# Designing a minibinder against a FAS1 domain-containing protein

Target, a FAS1 domain-containing protein: MKMGVTEIKDIVDTALESDSFKTLCKAVIAAGLVDALRGAGPFTVFAPTDEAFSKITPETLEAVLKDKEKLTSILTYHVVPQKLMINEFKTPKKFKTLQGQEIKVDGLMWHITKKVKVNDAKTVATDIKATNGVIHAIDSVLMPK

Starting binder: SKAMKRYKRLLKKYGKDDPEAFYERAYNLMEAAVKAKGDDEDYLTEEEFEAVLDEFEARLAAQ

Predicted structure:
């Protein structure tokens, strides 16, 4: 009965296997969030690519990486504790993150650009499935207020 | 964009009472227009988006 089934992995392993999320994965490890993200979920992770991280000045990135409390706040702002596939974003909606503040997700332009807006960031890949949720790659880092 | 500014004007004129319903109807018309182009997963061009807005505005005005 098994024919060509691709094994789906959890969010952490899915991100680790990608060439696009090296900085994110290092940050998640440094913040001590690996075990939390391997949890049952479900989770939606808005995952900044390495290019997204390159838009942050080296001074700002270094300061954040050295401040574990701030790093944790930023990383958990990228996580929503529910499974949100791209078809959930037909209308502009706000979702509470693990950090506690909301993000705004707006998929109105999906049919024109194939992009969903997440605050000021835009998706560059969507519906990356994991056993405990879904990953959407984004082109800039989300910053809590 | 020109079409996006037009869409926002339609939202202000017709969508005030139920913005979520307005967004969903617009989204569904765009989706139908993309599907009508065939199975190749094409996007709407600016001109095609404007054509969807023509139809959407006509439906809104007829209410």
């Amino acid at each position: 009965m098994k024919m060509g089934v691709t094994e789906i992995k959890d969010i952490v392993d899915t991100a680790l296997e990608s060439d696009s999320f090296k900085t994110l994965c290092k940050a998640v490890i440094a913040a001590g969030l690996v075990d939390a993200l391997r949890g049952a979920g479900p989770f939606t992770v808005f995952a900044p690519t390495d290019e997204a991280f390159s838009k942050i000045t080296p001074e700002t990135l270094e300061a954040v990486l050295k401040d574990k409390e701030k790093l944790t706040s930023i990383l958990t702002y990228h996580v929503v504790p529910q499974k949100l596939m791209i078809n959930e974003f037909k209308t502009p909606k706000k979702f509470k993150t693990l950090q506690g503040q909301e993000i705004k997700v707006d998929g109105l332009m999906w049919h024109i650009t194939k992009k969903v807006k997440v605050n000021d960031a835009k998706t560059v890949a969507t519906d990356i499935k994991a056993t405990n949720g879904v990953i959407h790659a984004i082109d800039s880092v989300l910053m809590p207020k | 964009s020109k079409a996006m500014k037009r869409y926002k004007r339609l939202l202000k004129k017709y969508g005030k009472d139920d913005p979520e319903a307005f967004y969903e109807r617009a989204y569904n018309l765009m989706e139908a227009a993309v599907k009508a182009k065939g199975d190749d997963e094409d996007y709407l061009t600016e001109e095609e988006f404007e054509a969807v807005l023509d139809e959407f505005e006509a439906r809104l005005a007829a209410q």

All structures and binding changes described here were predicted by computer, not measured.

## Helix 2 and the following loop

Trial 1 made Y23→N + M30→I + Y43→Q in the starting binder, and predicted binding was far better. The starting design had no reliable placement on the target, but this variant did. On binder helix 2, N23 rested against target T91, and I30 against target H111 and I112. In the following loop, Q43 hydrogen-bonded to the backbone of target I112 and lay against K114. A branched hydrophobic side chain and an amide plausibly suited this mix of nonpolar surface and exposed backbone, though no substitution was tested alone. The variant became the parent, the design on which further trials were built.

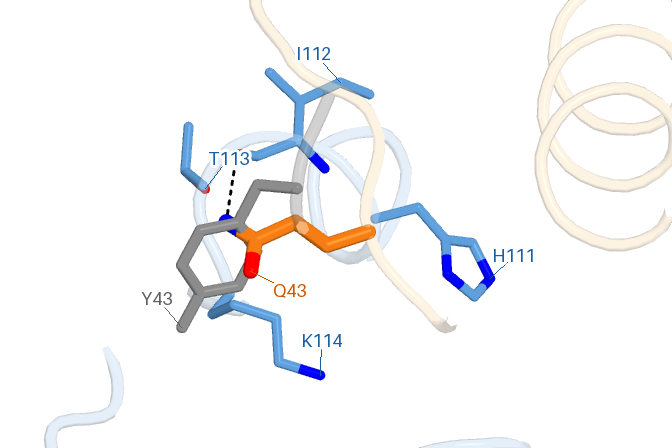
Y43→Q beside target H111, I112, T113 and K114, with the old side chain gray, the new one orange and target residues blue. These views use one predicted model apiece and draw its polar contacts as dashes; the text counts only contacts that most of the models share.

Trial 2, I30→V + E31→Q + L44→S, was predicted to be very harmful. The binder lost its defined position, and the parent stayed. Valine offered less surface than I30 had laid against target H111 and I112, while E31 had only grazed target K90. L44 had shared a backbone-to-backbone hydrogen bond with target H111, so serine may have acted indirectly, by changing the loop's shape.

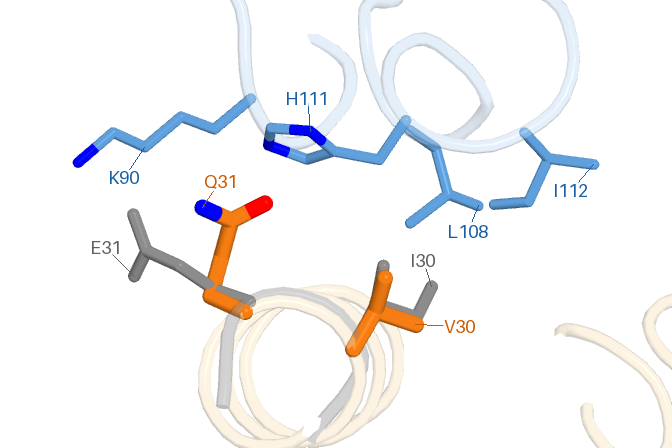
I30→V + E31→Q overlaid on the parent's pose, near target K90, L108, H111 and I112.

With E24→K + E31→Q + D42→H + L44→I in trial 3, the modelled interaction got much weaker. No dependable complex emerged, and the set was dropped. E24 and E31 had been marginal contacts on helix 2, but loop residue D42 had made a backbone hydrogen bond to target H111 and a salt bridge with K114. Histidine lacked the negative charge for that bridge, a likely part of the loss.

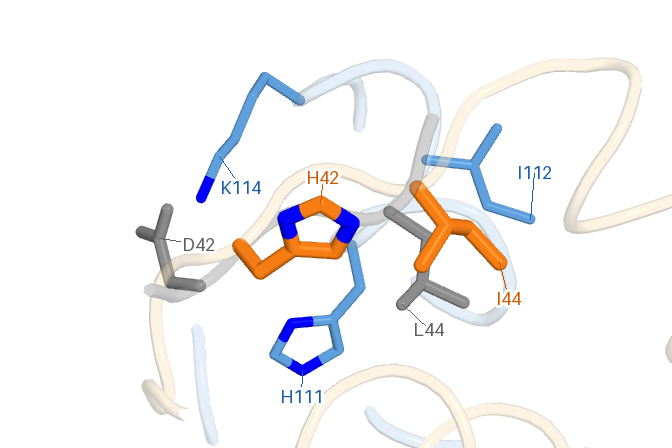
D42→H + L44→I beside target H111, I112 and K114.

Trial 4 introduced V34→F + D42→E + L44→F and was predicted to bind far worse. Its placement was uncertain, and the parent was retained. V34 on helix 2 had sat against target H111, where phenylalanine may have been too bulky. Glutamate kept the charge of D42 but added length, so an acid facing target K114 was not enough to preserve this combination.

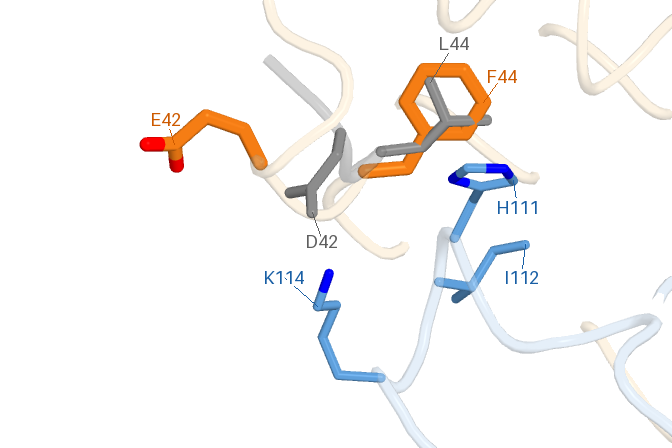
D42→E + L44→F superimposed on the parent's pose, with target H111, I112 and K114.

## The helices facing target L108 to I112

In trial 5, M4→Q + Y7→D was predicted to be strongly harmful. On the parent's helix 1, M4 had touched target M109 and Y7 had touched target L108. Burying an amide or an acid against these nonpolar residues would cost favorable interactions with water, which may explain why the variant found no settled position. Neither substitution was kept.

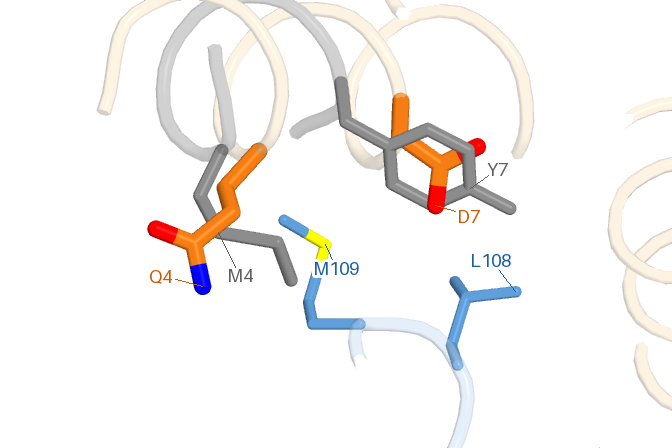
M4→Q + Y7→D opposite target L108 and M109.

Trial 6 combined Y27→F + I30→L + Q43→M, and predicted binding fell sharply. Y27 on helix 2 had lain against target K90, L108 and H111, also hydrogen-bonding to H111. Phenylalanine removed its hydroxyl, leucine moved the branch point at position 30, and methionine removed the amide suited to the backbone of target I112. Despite the similar side-chain sizes, the variant could not be placed reliably and was discarded.

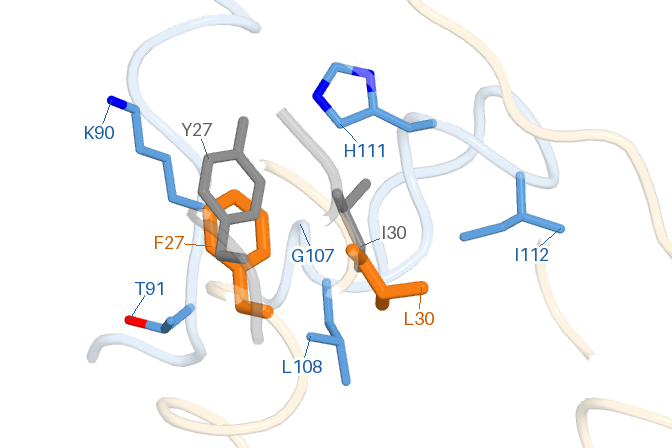
Y27→F + I30→L near target K90, T91, L108, H111 and I112.

Y7→G + E24→V + F49→K, in trial 7, made the modelled interaction far weaker. Glycine removed the side chain that had met target L108. F49 on helix 3 had covered target M109 and I112, a hydrophobic patch probably ill suited to a charged lysine. No clear binding arrangement remained, and the parent stood.

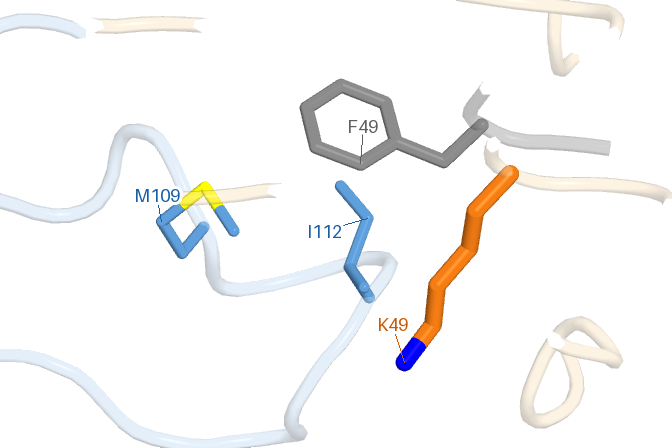
F49→K overlaid on the parent's pose, beside target M109 and I112.

Trial 8, Q43→S + F49→M, was predicted to bind much worse. Serine was probably too short to reproduce the contacts of Q43 with target I112 and K114. Methionine kept position 49 nonpolar but exchanged a broad ring for a flexible chain. Either change could have unsettled the binder's placement, and both were dropped.

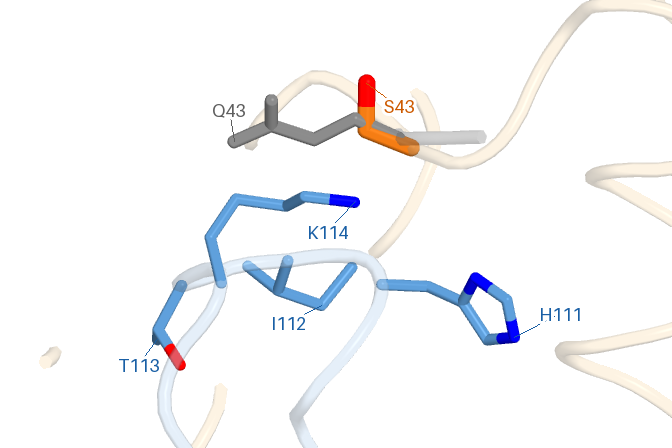
Q43→S alongside target H111, I112, T113 and K114.

## The periphery and the face of helix 2

Trial 9 made E41→D + A62→S, which was predicted to be helpful. Neither position, in the loop and at the end of helix 3 respectively, held a steady target contact before or after. Elsewhere, binder Y7 gained contact with target M109, and binder D42 settled against target H111. The shorter acid may have adjusted the loop, but the contacts did not establish a cause. This variant became the parent.

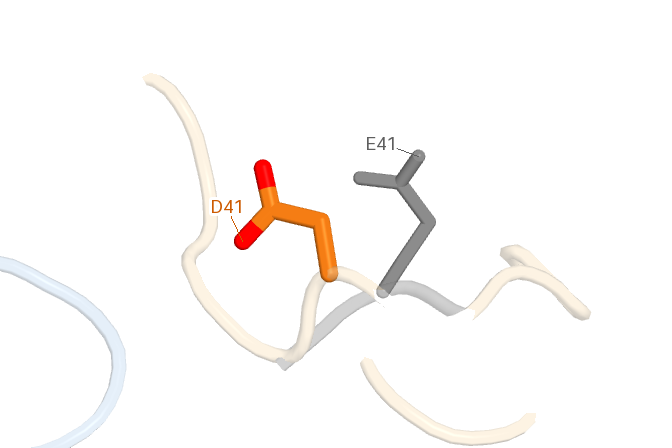
E41→D, with no target residue close enough to be drawn.

For trial 10, Y27→W + D42→S + L44→F, the prediction was far worse binding. Tryptophan may have crowded the space Y27 had occupied among target K90, L108 and H111, while serine could not form the salt bridge to target K114. The variant had no trustworthy placement and was set aside.

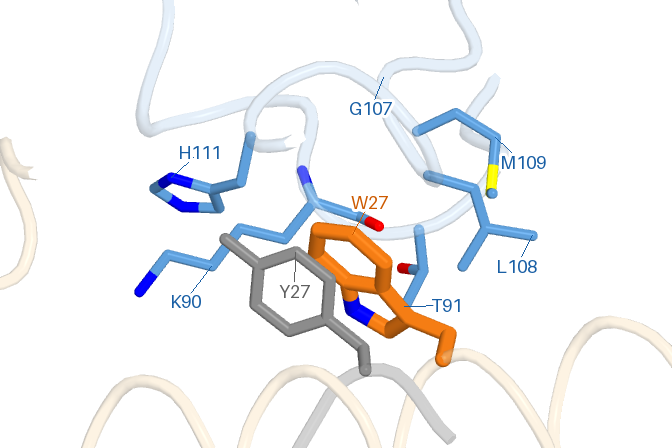
Y27→W among target K90, T91, L108, M109 and H111.

Trial 11 paired L11→K + K35→E, and the modelled interaction got weaker. These positions, on helices 1 and 2, had no lasting target contact in either design. Binder Y27 even gained contact with target T91, so the contacts did not explain the decline. The parent was unchanged.

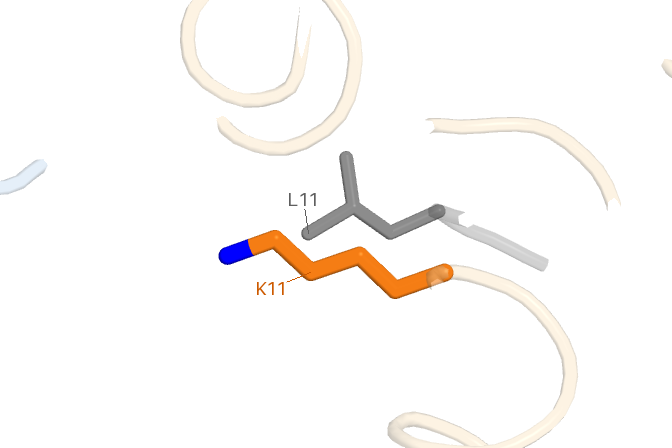
L11→K, with no target residue near enough to show.

In trial 12, E24→L + Y27→D was predicted to be very harmful. E24 had only brushed target T91, whereas Y27 had spread across target K90, L108 and H111. Aspartate might in principle pair with that lysine, but it removed the ring and put a charge near the leucine. The complex became ill defined, and the pair was rejected.

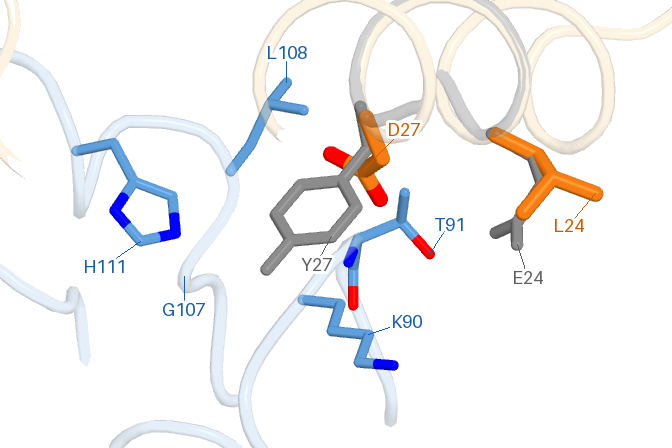
E24→L + Y27→D laid onto the parent's pose, near target K90, T91, L108 and H111.

Trial 13, Y7→W + E24→Q + Y27→F + D42→Y, was predicted to bind far worse. Here the binder still had a defined position. W7 kept contact with target L108 but lost M109, Q24 remained marginal, and F27 preserved the ring's contacts while adding target T91. Y42 only skimmed target H111 and K114, losing both the backbone hydrogen bond and the salt bridge. New contacts, a backbone hydrogen bond between binder D41 and target K114 and packing of binder Q43 against target I112, apparently did not compensate. The parent stayed.

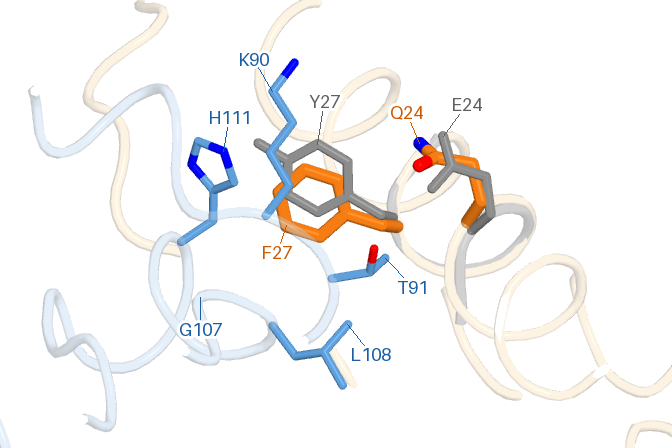
E24→Q + Y27→F beside target K90, T91, L108 and H111.

With S1→R + A26→L + R59→K in trial 14, the modelled interaction got stronger. Positions 1 and 59 made no steady target contact before or after. On helix 2, A26 had made none either, but the longer leucine just reached target L108. Extra nonpolar surface there was a plausible benefit, although the contact was faint and the substitution was not isolated. All three passed into the new parent.

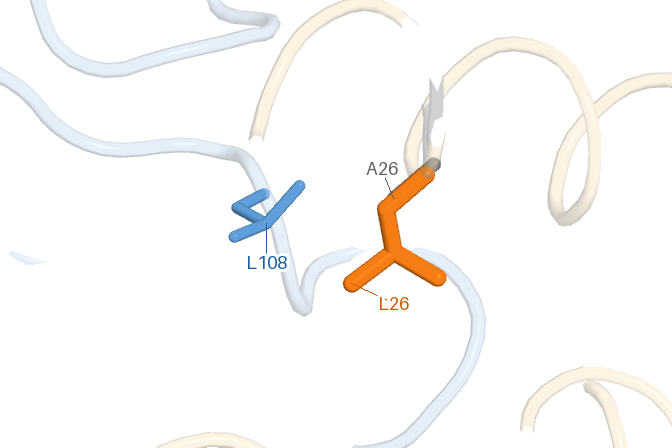
A26→L opposite target L108.

Trial 15 made L26→A + I30→M + Q43→Y, restoring three starting residues, and was predicted to be highly harmful. A26 no longer reached target L108, and M30 touched target I112 but not H111. Y43 lay against target I112 and K114 without glutamine's hydrogen bond. Target H111 also lost its packing with binder D42 while gaining binder E31. The result supported the value of I30 and Q43 without separating their effects from that of L26, and all three were retained.

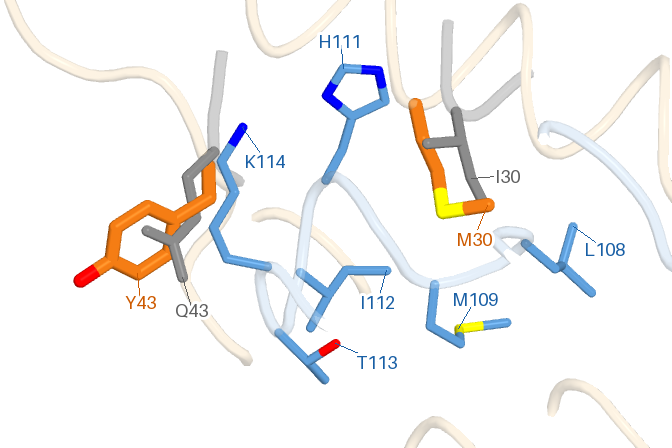
I30→M + Q43→Y near target L108, M109, H111, I112, T113 and K114.

## Helix 1, position 27 and the loop

In trial 16, M4→V + Y27→R + D42→E + L44→Q greatly weakened the modelled interaction. In this parent, Y27 rested on target K90, T91 and L108, and arginine may have been repelled by the lysine. Valine shortened the side chain facing target M109, while the other substitutions altered the loop along target H111. The variant lacked a convincing placement and was not kept.

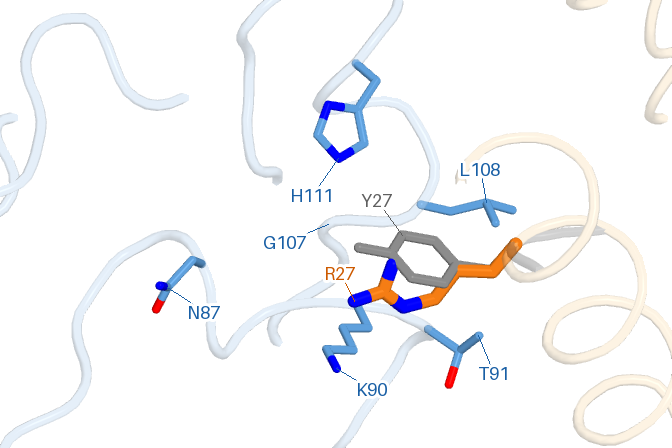
Y27→R superimposed on the parent's pose, with target N87, K90, T91, L108 and H111.

Trial 17 tested Y27→Q + Q43→N + L44→V, and predicted binding was much worse. Glutamine could not supply the flat aromatic surface of Y27. Asparagine kept an amide at position 43 but, being a carbon shorter, may have failed to reach the backbone of target I112. The binder's position became uncertain, and the parent remained.

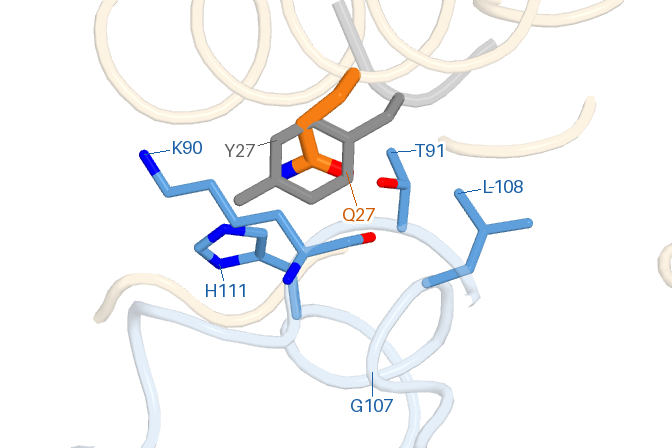
Y27→Q next to target K90, T91, L108 and H111.

Trial 18, M4→F + Y7→L + R9→K + L11→K, was predicted to bind better. The contacts of helix 1 shifted: F4 met target I112 and T113 where M4 had met M109, and L7 kept target M109 while giving up L108. On helix 2, L26 now sat fully against target L108, and N23 gained target P92. Positions 9 and 11 still had no steady target contact. Unlike in trial 5, positions 4 and 7 remained hydrophobic, which probably suited this surface. L11→K had also appeared in the unfavorable trial 11, so its own effect stayed unresolved. All four substitutions were kept.

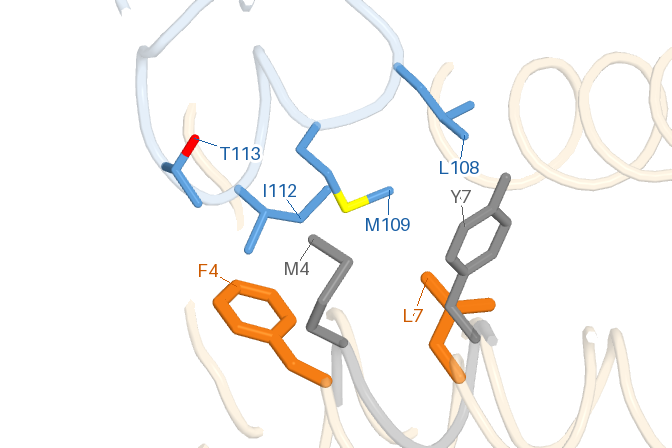
M4→F + Y7→L facing target L108, M109, I112 and T113.

## The whole interface

The trial 18 variant was the best overall, with a confidently modelled interface and far better predicted binding than the start. It carried S1→R + M4→F + Y7→L + R9→K + L11→K + Y23→N + A26→L + M30→I + E41→D + Y43→Q + R59→K + A62→S.

Final binder: RKAFKRLKKLKKKYGKDDPEAFNERLYNLIEAAVKAKGDDDDQLTEEEFEAVLDEFEAKLASQ

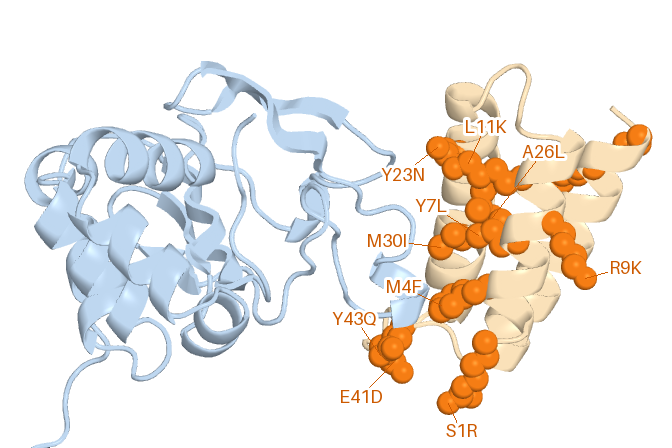
The whole final complex, with the target pale blue, the binder pale orange and side chains that differ from the start as orange spheres.

The predictions favored hydrophobic cover for the target's stretch from L108 to T113, drawn from all three binder helices: F4 and L7, then L26, I30 and V34, and F49. Beside that patch, they favored a small amide at binder position 23 and a tyrosine ring at 27, both spanning target L108 and the neighboring K90 to P92 loop.

In the binder's loop, they favored a precise polar fit: a short acid at 42 for target K114, glutamine at 43 for the backbone of target I112, and leucine at 44, whose backbone paired with that of target H111.

The predictions argued against polar or charged residues at binder positions 4, 7 and 49, and against replacing Y27, I30, D42, Q43 or L44, even with close chemical relatives. Because every trial changed several residues, these preferences were inferred from combinations, and none was established for a single position alone.